Biochemist: The target is a bacterial class I SAM-dependent methyltransferase, with this sequence: MMAERAPNWFDQGGASYLLYRPGYPDDLAAVLAALAPDRRLAVDVGCGNGQFTRHLADHFETVVGVDPSADQIAHAAPDPRIVYRCGPAEALPVADGSASLITAAQAAHWFDLPAFYGEARRVASRGAVIALVSYGVVRLDPGPINDRLARFHDEDIGPYSPPERHMVENGYADMDFPFAPILVPPMAIHREWSARQLLGYVGTWSAVRRARDAGQAQRLADFAAELTALWGDPDQTRAILWPISVRVGRL

The starting minibinder is: MSEVEKLIKEAEELLEEGKEKGDKSAIRHAKEILEGLKENQGDGIAEKYGKDFKEMLEEAEEALK

Predicted structure:
Amino acid sequence: MMAERAPNWFDQGGASYLLYRPGYPDDLAAVLAALAPDRRLAVDVGCGNGQFTRHLADHFETVVGVDPSADQIAHAAPDPRIVYRCGPAEALPVADGSASLITAAQAAHWFDLPAFYGEARRVASRGAVIALVSYGVVRLDPGPINDRLARFHDEDIGPYSPPERHMVENGYADMDFPFAPILVPPMAIHREWSARQLLGYVGTWSAVRRARDAGQAQRLADFAAELTALWGDPDQTRAILWPISVRVGRL
Amino acid sequence: MSEVEKLIKEAEELLEEGKEKGDKSAIRHAKEILEGLKENQGDGIAEKYGKDFKEMLEEAEEALK
Repeated sequence: MMAERAPNWFDQGGASYLLYRPGYPDDLAAVLAALAPDRRLAVDVGCGNGQFTRHLADHFETVVGVDPSADQIAHAAPDPRIVYRCGPAEALPVADGSASLITAAQAAHWFDLPAFYGEARRVASRGAVIALVSYGVVRLDPGPINDRLARFHDEDIGPYSPPERHMVENGYADMDFPFAPILVPPMAIHREWSARQLLGYVGTWSAVRRARDAGQAQRLADFAAELTALWGDPDQTRAILWPISVRVGRL
Repeated sequence: MSEVEKLIKEAEELLEEGKEKGDKSAIRHAKEILEGLKENQGDGIAEKYGKDFKEMLEEAEEALK
């Protein structure tokens, strides 16, 4: 009950996703485009509102963004280089042999992989590239704040993490990927964030919402208070990093 | 009102109140909202919401000097 008077970090509806879910660096699309046999057509599968799709559009004549959520697509900013289509990863609304790059950013852990890979092979042109991209668990510099965040993630709310999350956190290492692999340089997402921004981001985690729904509000409030105390000046920004995992292959 | 419009309105209120009361934490919060929208929704936010968005960010930056 002591923590009920703390700011309401974990009660922010959908607006928190807009503010705190980070996007991939611009260079990722450039790296993937350089591997493709041409720049005619890329397909971004699980595109959401098109954040990564727009990065691909800087490098391809046409990009098709595919997502099963009409709501996500409706929020995508219009772009004459991009065609958004509602559909599942397992039945792509894309012509045979047309795509030189197929991407799935922060999405492949939701797919029926054998069916998705069959569709990726169908739409792939000769020598096309497939890339599965995710970002992993947020980190700060080594120290007490990072240790407390890791304990929160692993122990306090670990039981509420869905199984698909483990694939992302493991960098897709255990995911079947039956393509000739291509190595790419290591990349990460970097931000300079205040305590408010970090807690806002943590509030977007499905495990946090599931923990709240399961009656763990006090544990969540305790974490927020302890992290804030460790942070010191809550407006001081600190380096925030997400490692990027990329599985890249030739189709 | 869209979620983006609600966030811009919140940032405007934080900036106005923060400047009136000399509350730099509120001004930083407003700046964080505007920067988060720009970073995650793309530069088109500034075009769609125009001069007010850019002015608020500039005002927040100046007020924190």

Structural biologist: All the structures and binding effects we discuss are computed predictions, not measurements.

Biochemist: Quick sanity check on the binder substitution E32S: gain, loss, or wash?

Structural biologist: A large predicted loss. E32, on the binder's second helix, hydrogen-bonds to target S194, forms a salt bridge with R196 and rests against Q197. With serine, the binder cannot be placed reliably. Giving up both reach and negative charge probably removes an anchor.

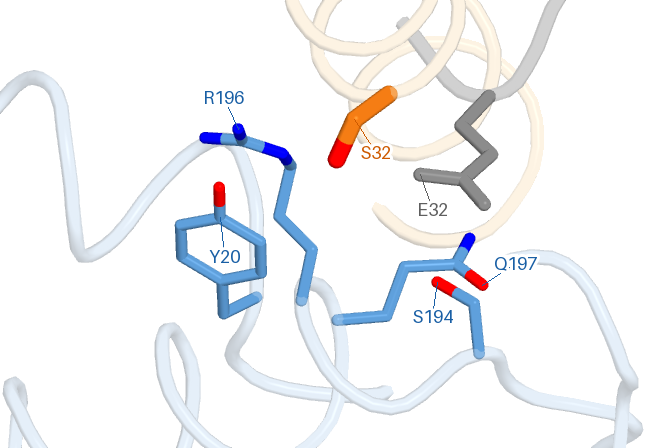
E32S near target Y20, S194, R196 and Q197, with the old side chain gray, the new one orange and target residues blue. Dashes in these pictures mark polar contacts in a single prediction; the description keeps to bonds found in a majority of the models.

Biochemist: Characterise the binding outcome of Q41L.

Structural biologist: Improved binding is predicted, so this mutant becomes the running best. Both side chains, at the end of the second helix, lie against target L18, but leucine is plausibly the better hydrophobic partner. Nearby, binder E39 gains a hydrogen bond to the target's G23 backbone, while binder N40 rearranges its hydrogen bonds and also meets L18.

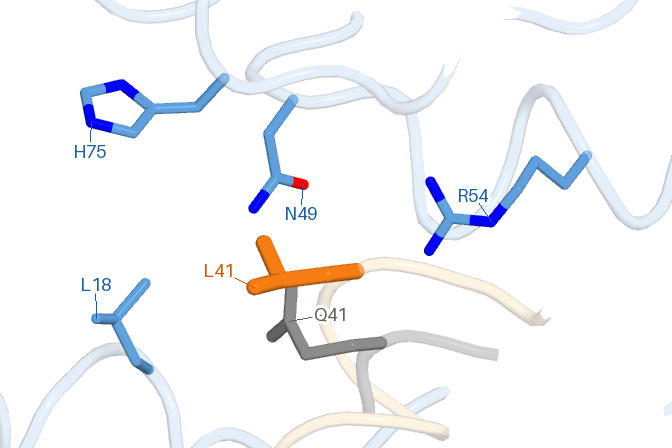
Q41L with target L18, N49, R54 and H75.

Biochemist: Will the target be bound less tightly after L7F?

Structural biologist: No, more tightly in the prediction. Phenylalanine, on the first helix, touches the same target residues as leucine: A15, L18 and L19. Its broader ring probably covers that nonpolar patch more fully, and binder E3 now contacts A15 too. The running best now carries Q41L and L7F.

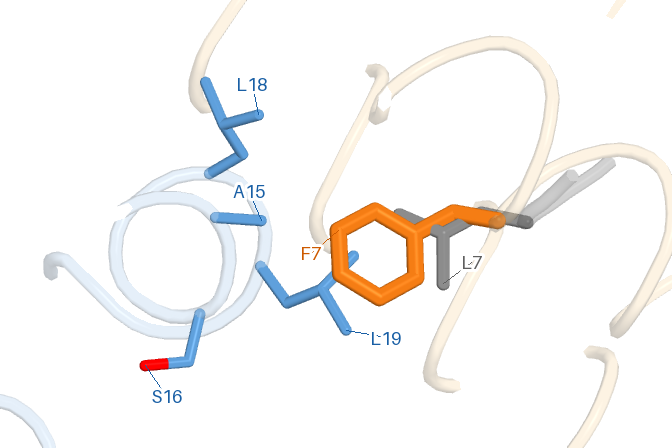
L7F with target A15, S16, L18 and L19.

Biochemist: How would G50S change the interaction with the target?

Structural biologist: It likely wouldn't, according to the model. Neither glycine nor serine at this binder loop position makes lasting contact with the target, so the added hydroxyl has no partner there. The running best keeps glycine.

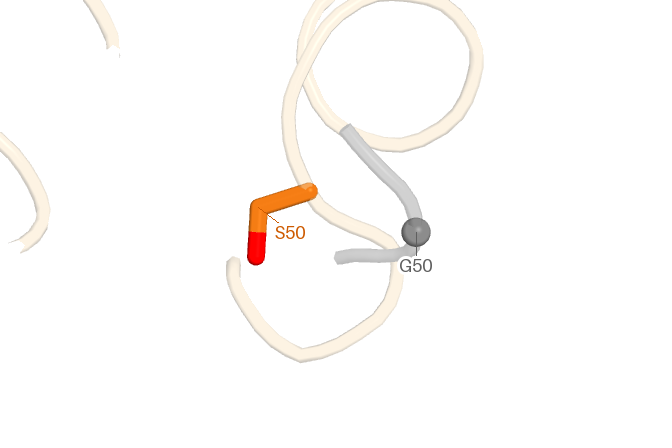
G50S, with no target residue near enough to draw.

Biochemist: And A26K: gain, loss, or wash?

Structural biologist: A predicted wash, so it is not carried forward. Neither alanine nor lysine engages the target from this spot on the second helix. A hydrogen bond from the binder's N40 backbone to target N49 disappears, without evident cost.

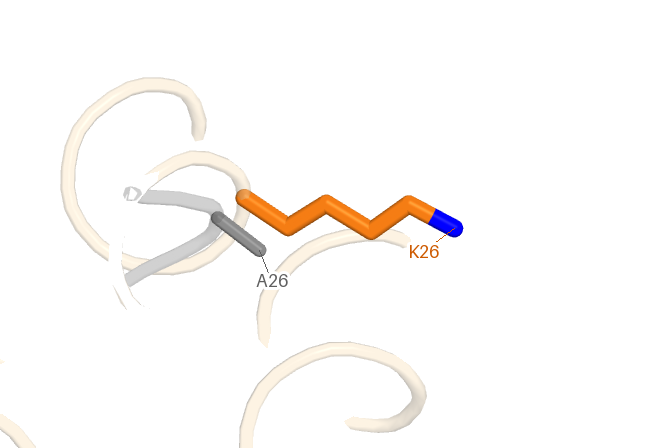
A26K, with no target residue within drawing range.

Biochemist: Characterise the binding outcome of E32Q.

Structural biologist: Impaired binding is predicted, and glutamate stays. Glutamine preserves the hydrogen bond to target S194 and the contact with Q197, but cannot form the salt bridge with R196. Because the two side chains are so alike in shape, this suggests that the charge itself matters.

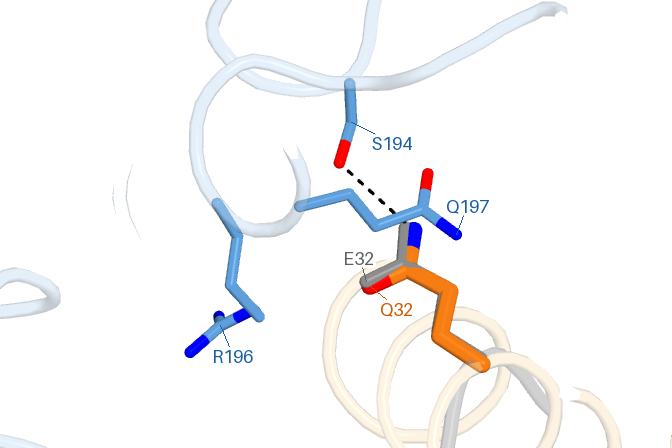
E32Q with target S194, R196 and Q197.

Biochemist: Will the target be held less tightly after V4W?

Structural biologist: Yes, less tightly, the model says. Valine, on the first helix, only grazes target L18 and H75. Tryptophan presses against both and hydrogen-bonds to H75, so the contacts do not explain the decline. A mutant can touch more of the target and still fare worse, and V4 stays.

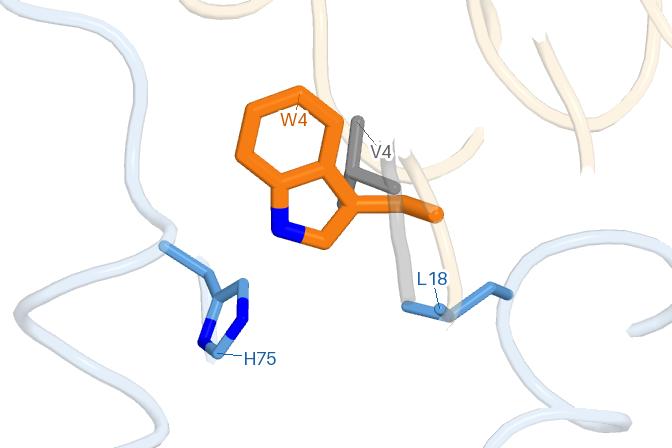
V4W with target L18 and H75.

Biochemist: How would I33M change the interaction?

Structural biologist: It is expected to change little. Methionine takes over isoleucine's contact from the second helix to target L19, and binder L37 picks up L18. Either hydrophobic side chain seems adequate, and the running best retains isoleucine.

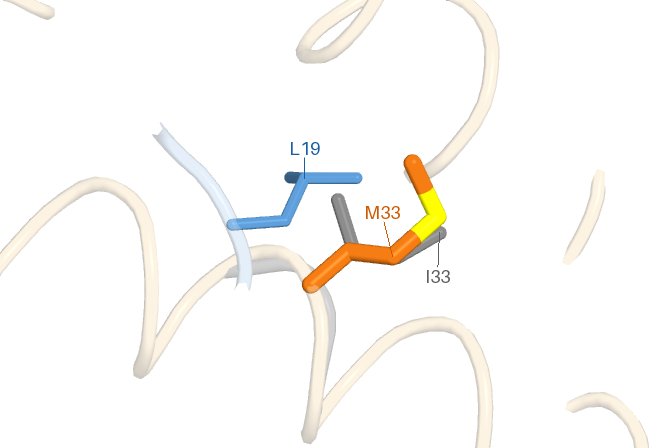
I33M with target L19.

Biochemist: Quick check on E32R: gain, loss, or wash?

Structural biologist: A large computed loss, so it is dropped. In place of glutamate's links to target S194, R196 and Q197, there is no dependable binding pose. Arginine would bring a positive charge next to R196, probably turning attraction into repulsion.

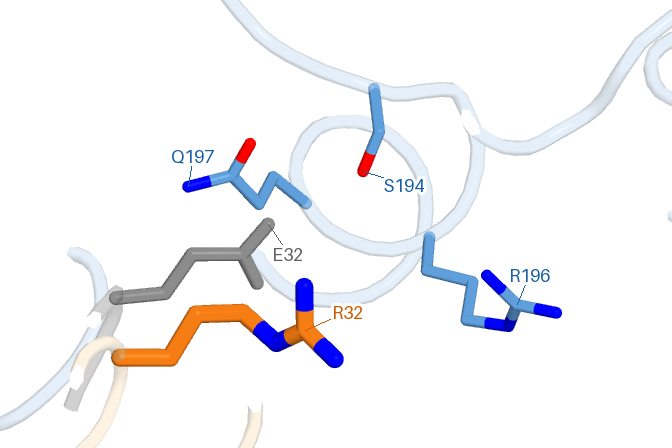
E32R with target S194, R196 and Q197.

Biochemist: Characterise the outcome of V4L.

Structural biologist: Impaired binding in the prediction, so valine remains. Leucine still brushes target L18 but loses the faint contact with H75. Both larger replacements fare worse here, which may reflect a preference for a compact side chain, though the contacts give no clear reason.

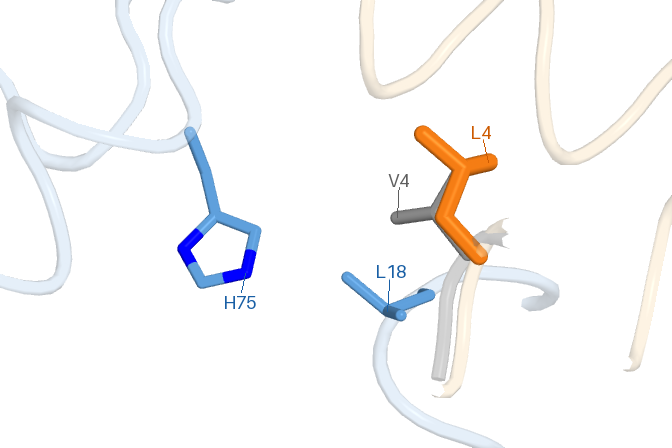
V4L with target L18 and H75.

Biochemist: Will the target be bound less tightly after L41W?

Structural biologist: Yes, weaker binding is predicted, and leucine stays. In the running best, L41 nestles against target L18, N49 and H75, while its backbone hydrogen-bonds to R54 and to the A77 backbone. Tryptophan keeps the packing and bonds to the L18 backbone, but loses the links to R54 and A77. Binder N40 also switches its hydrogen bond from the backbone of target L18 to that of L19. The bulky ring probably nudges this helix end out of position.

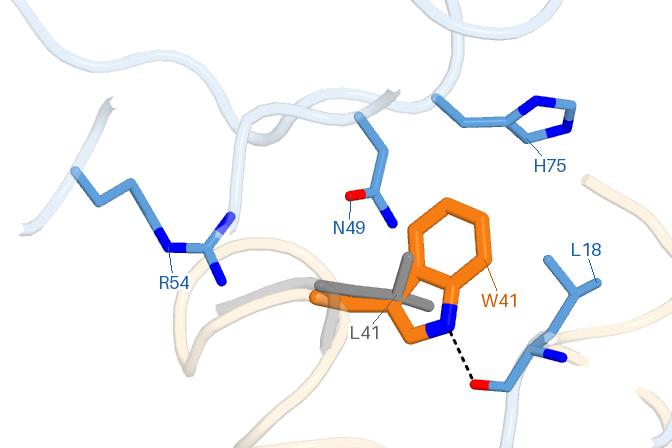
L41W with target L18, N49, R54 and H75.

Biochemist: How would E32T change the interaction?

Structural biologist: It is predicted to weaken it greatly, so it is set aside. Threonine still touches target Q197, but the hydrogen bond to S194 and the salt bridge with R196 are gone. Binder H29 gains a hydrogen bond to R196, apparently a poor replacement for glutamate's long, charged side chain.

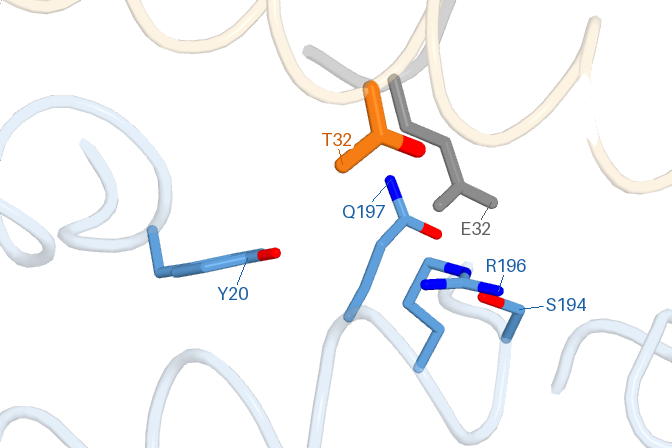
E32T with target Y20, S194, R196 and Q197.

Biochemist: Sanity check on S25N: gain, loss, or wash?

Structural biologist: A large predicted loss, and serine stays. From the second helix, S25 hydrogen-bonds to target D235. Asparagine merely skims D235 and R196. Although it can donate hydrogen bonds, its longer side chain apparently misses the geometry that suits serine's hydroxyl.

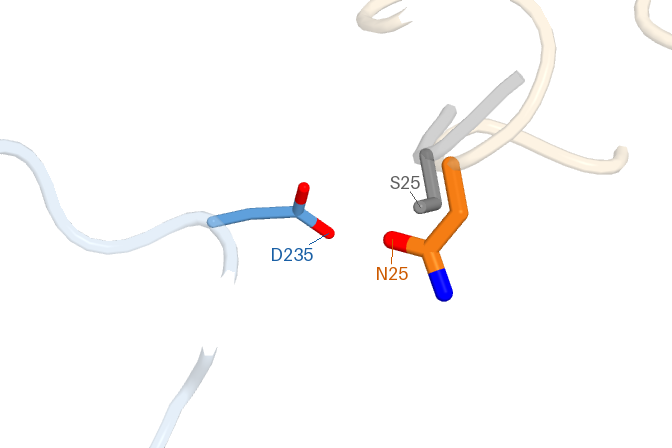
S25N with target D235.

Biochemist: Characterise the binding outcome of S25M.

Structural biologist: Impaired binding is expected, though less severely than with asparagine, and it is not kept. Methionine trades the hydrogen bond to target D235 for glancing contacts with R196, P234 and D235. Losing that bond is the likely cost in both mutants, but the contacts do not explain why methionine suffers less.

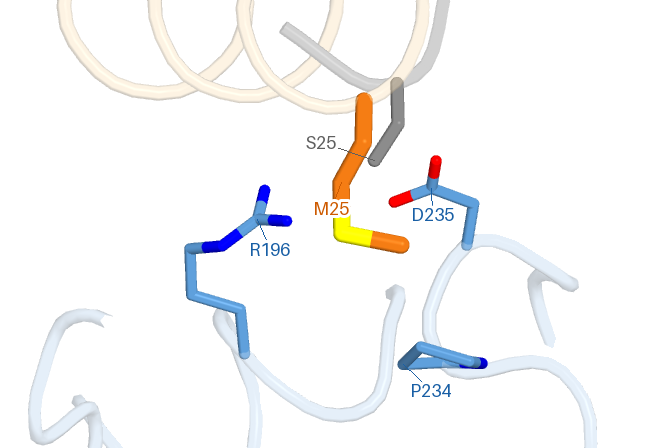
S25M with target R196, P234 and D235.

Biochemist: Will the target be bound less tightly after E32F?

Structural biologist: Yes, far less tightly by prediction, and the model finds no trustworthy placement for the binder. A phenyl ring can supply neither glutamate's hydrogen bond to target S194 nor its salt bridge with R196, so it probably mismatches this polar site. The running best keeps E32.

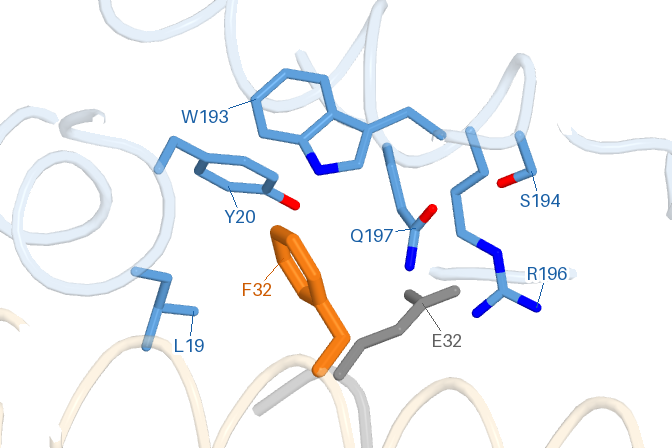
E32F with target L19, Y20, W193, S194, R196 and Q197.

Biochemist: How would E39D change the interaction?

Structural biologist: It likely wouldn't, going by the prediction, so glutamate stays. Aspartate, late in the second helix, retains the salt bridge with target R191 and the hydrogen bond to the G23 backbone. The link from its own backbone to target R54 goes, and binder N40 reshuffles its hydrogen bonds. Keeping the acid may be what makes the shorter side chain tolerable.

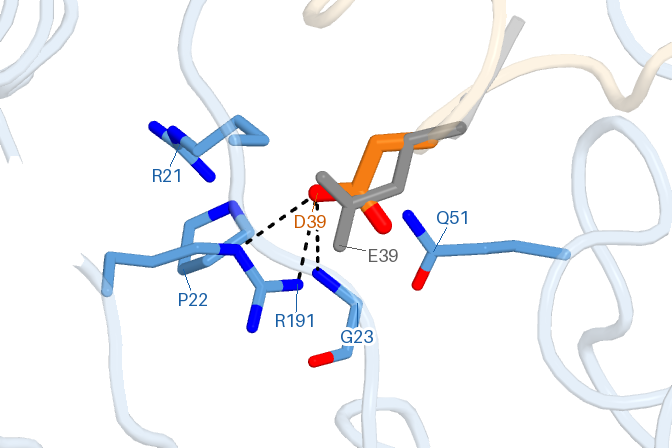
E39D with target R21, P22, G23, Q51 and R191.

Biochemist: And G42A: gain, loss, or wash?

Structural biologist: A predicted loss, so glycine stays. G42, in the loop after the second helix, lightly touches target R54 and A77. Alanine sits more firmly against A77, but binder E39 loses its hydrogen bond to the target's G23 backbone, and binder N40 loses those to the R21 backbone and N49. The added methyl may crowd the site or restrict the turn, disturbing its neighbours.

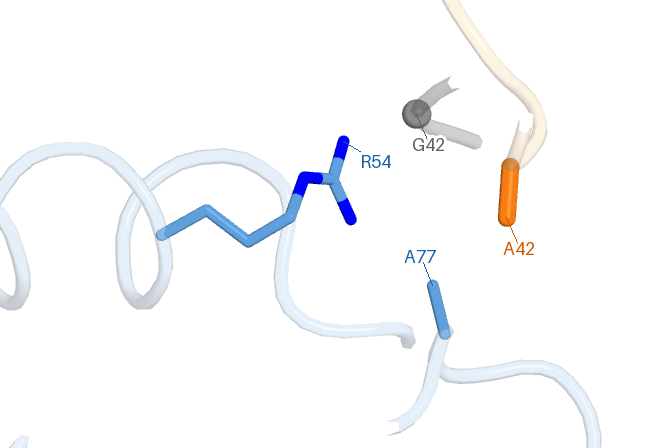
G42A with target R54 and A77.

Biochemist: Which design is best overall?

Structural biologist: The one combining Q41L and L7F. It is predicted to bind far better than the starting design, with a confidently modelled interface. Its sequence is: MSEVEKFIKEAEELLEEGKEKGDKSAIRHAKEILEGLKENLGDGIAEKYGKDFKEMLEEAEEALK

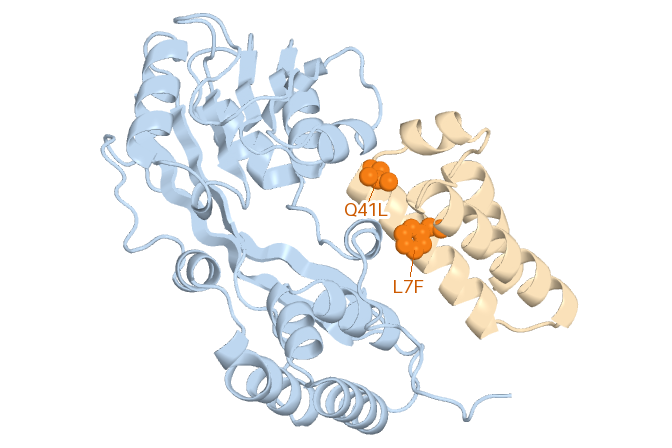
The whole final complex, with the target pale blue, the binder pale orange and the side chains that differ from the start as orange spheres.

Biochemist: What does this target want from a binder?

Structural biologist: The predictions favor hydrophobic cover for target A15, L18 and L19. That means phenylalanine over leucine at binder position 7, leucine over glutamine or tryptophan at 41, and isoleucine or methionine at 33. Binder L37 also lies against this patch, though no mutant tests it.

They also favor closely matched polar partners: glutamate at binder position 32 for target S194 and R196, and serine at 25 for target D235. Either acid serves at 39, opposite target R191. Binder R28 pairs with target D235 and binder N40 makes a web of hydrogen bonds, but neither is varied.

The substitutions at binder positions 26 and 50, which lack contact with the target, make little predicted difference. What the predictions warn against is removing or reversing the charge at 32, or enlarging V4, S25, L41 or G42, even when the bigger side chain adds contact.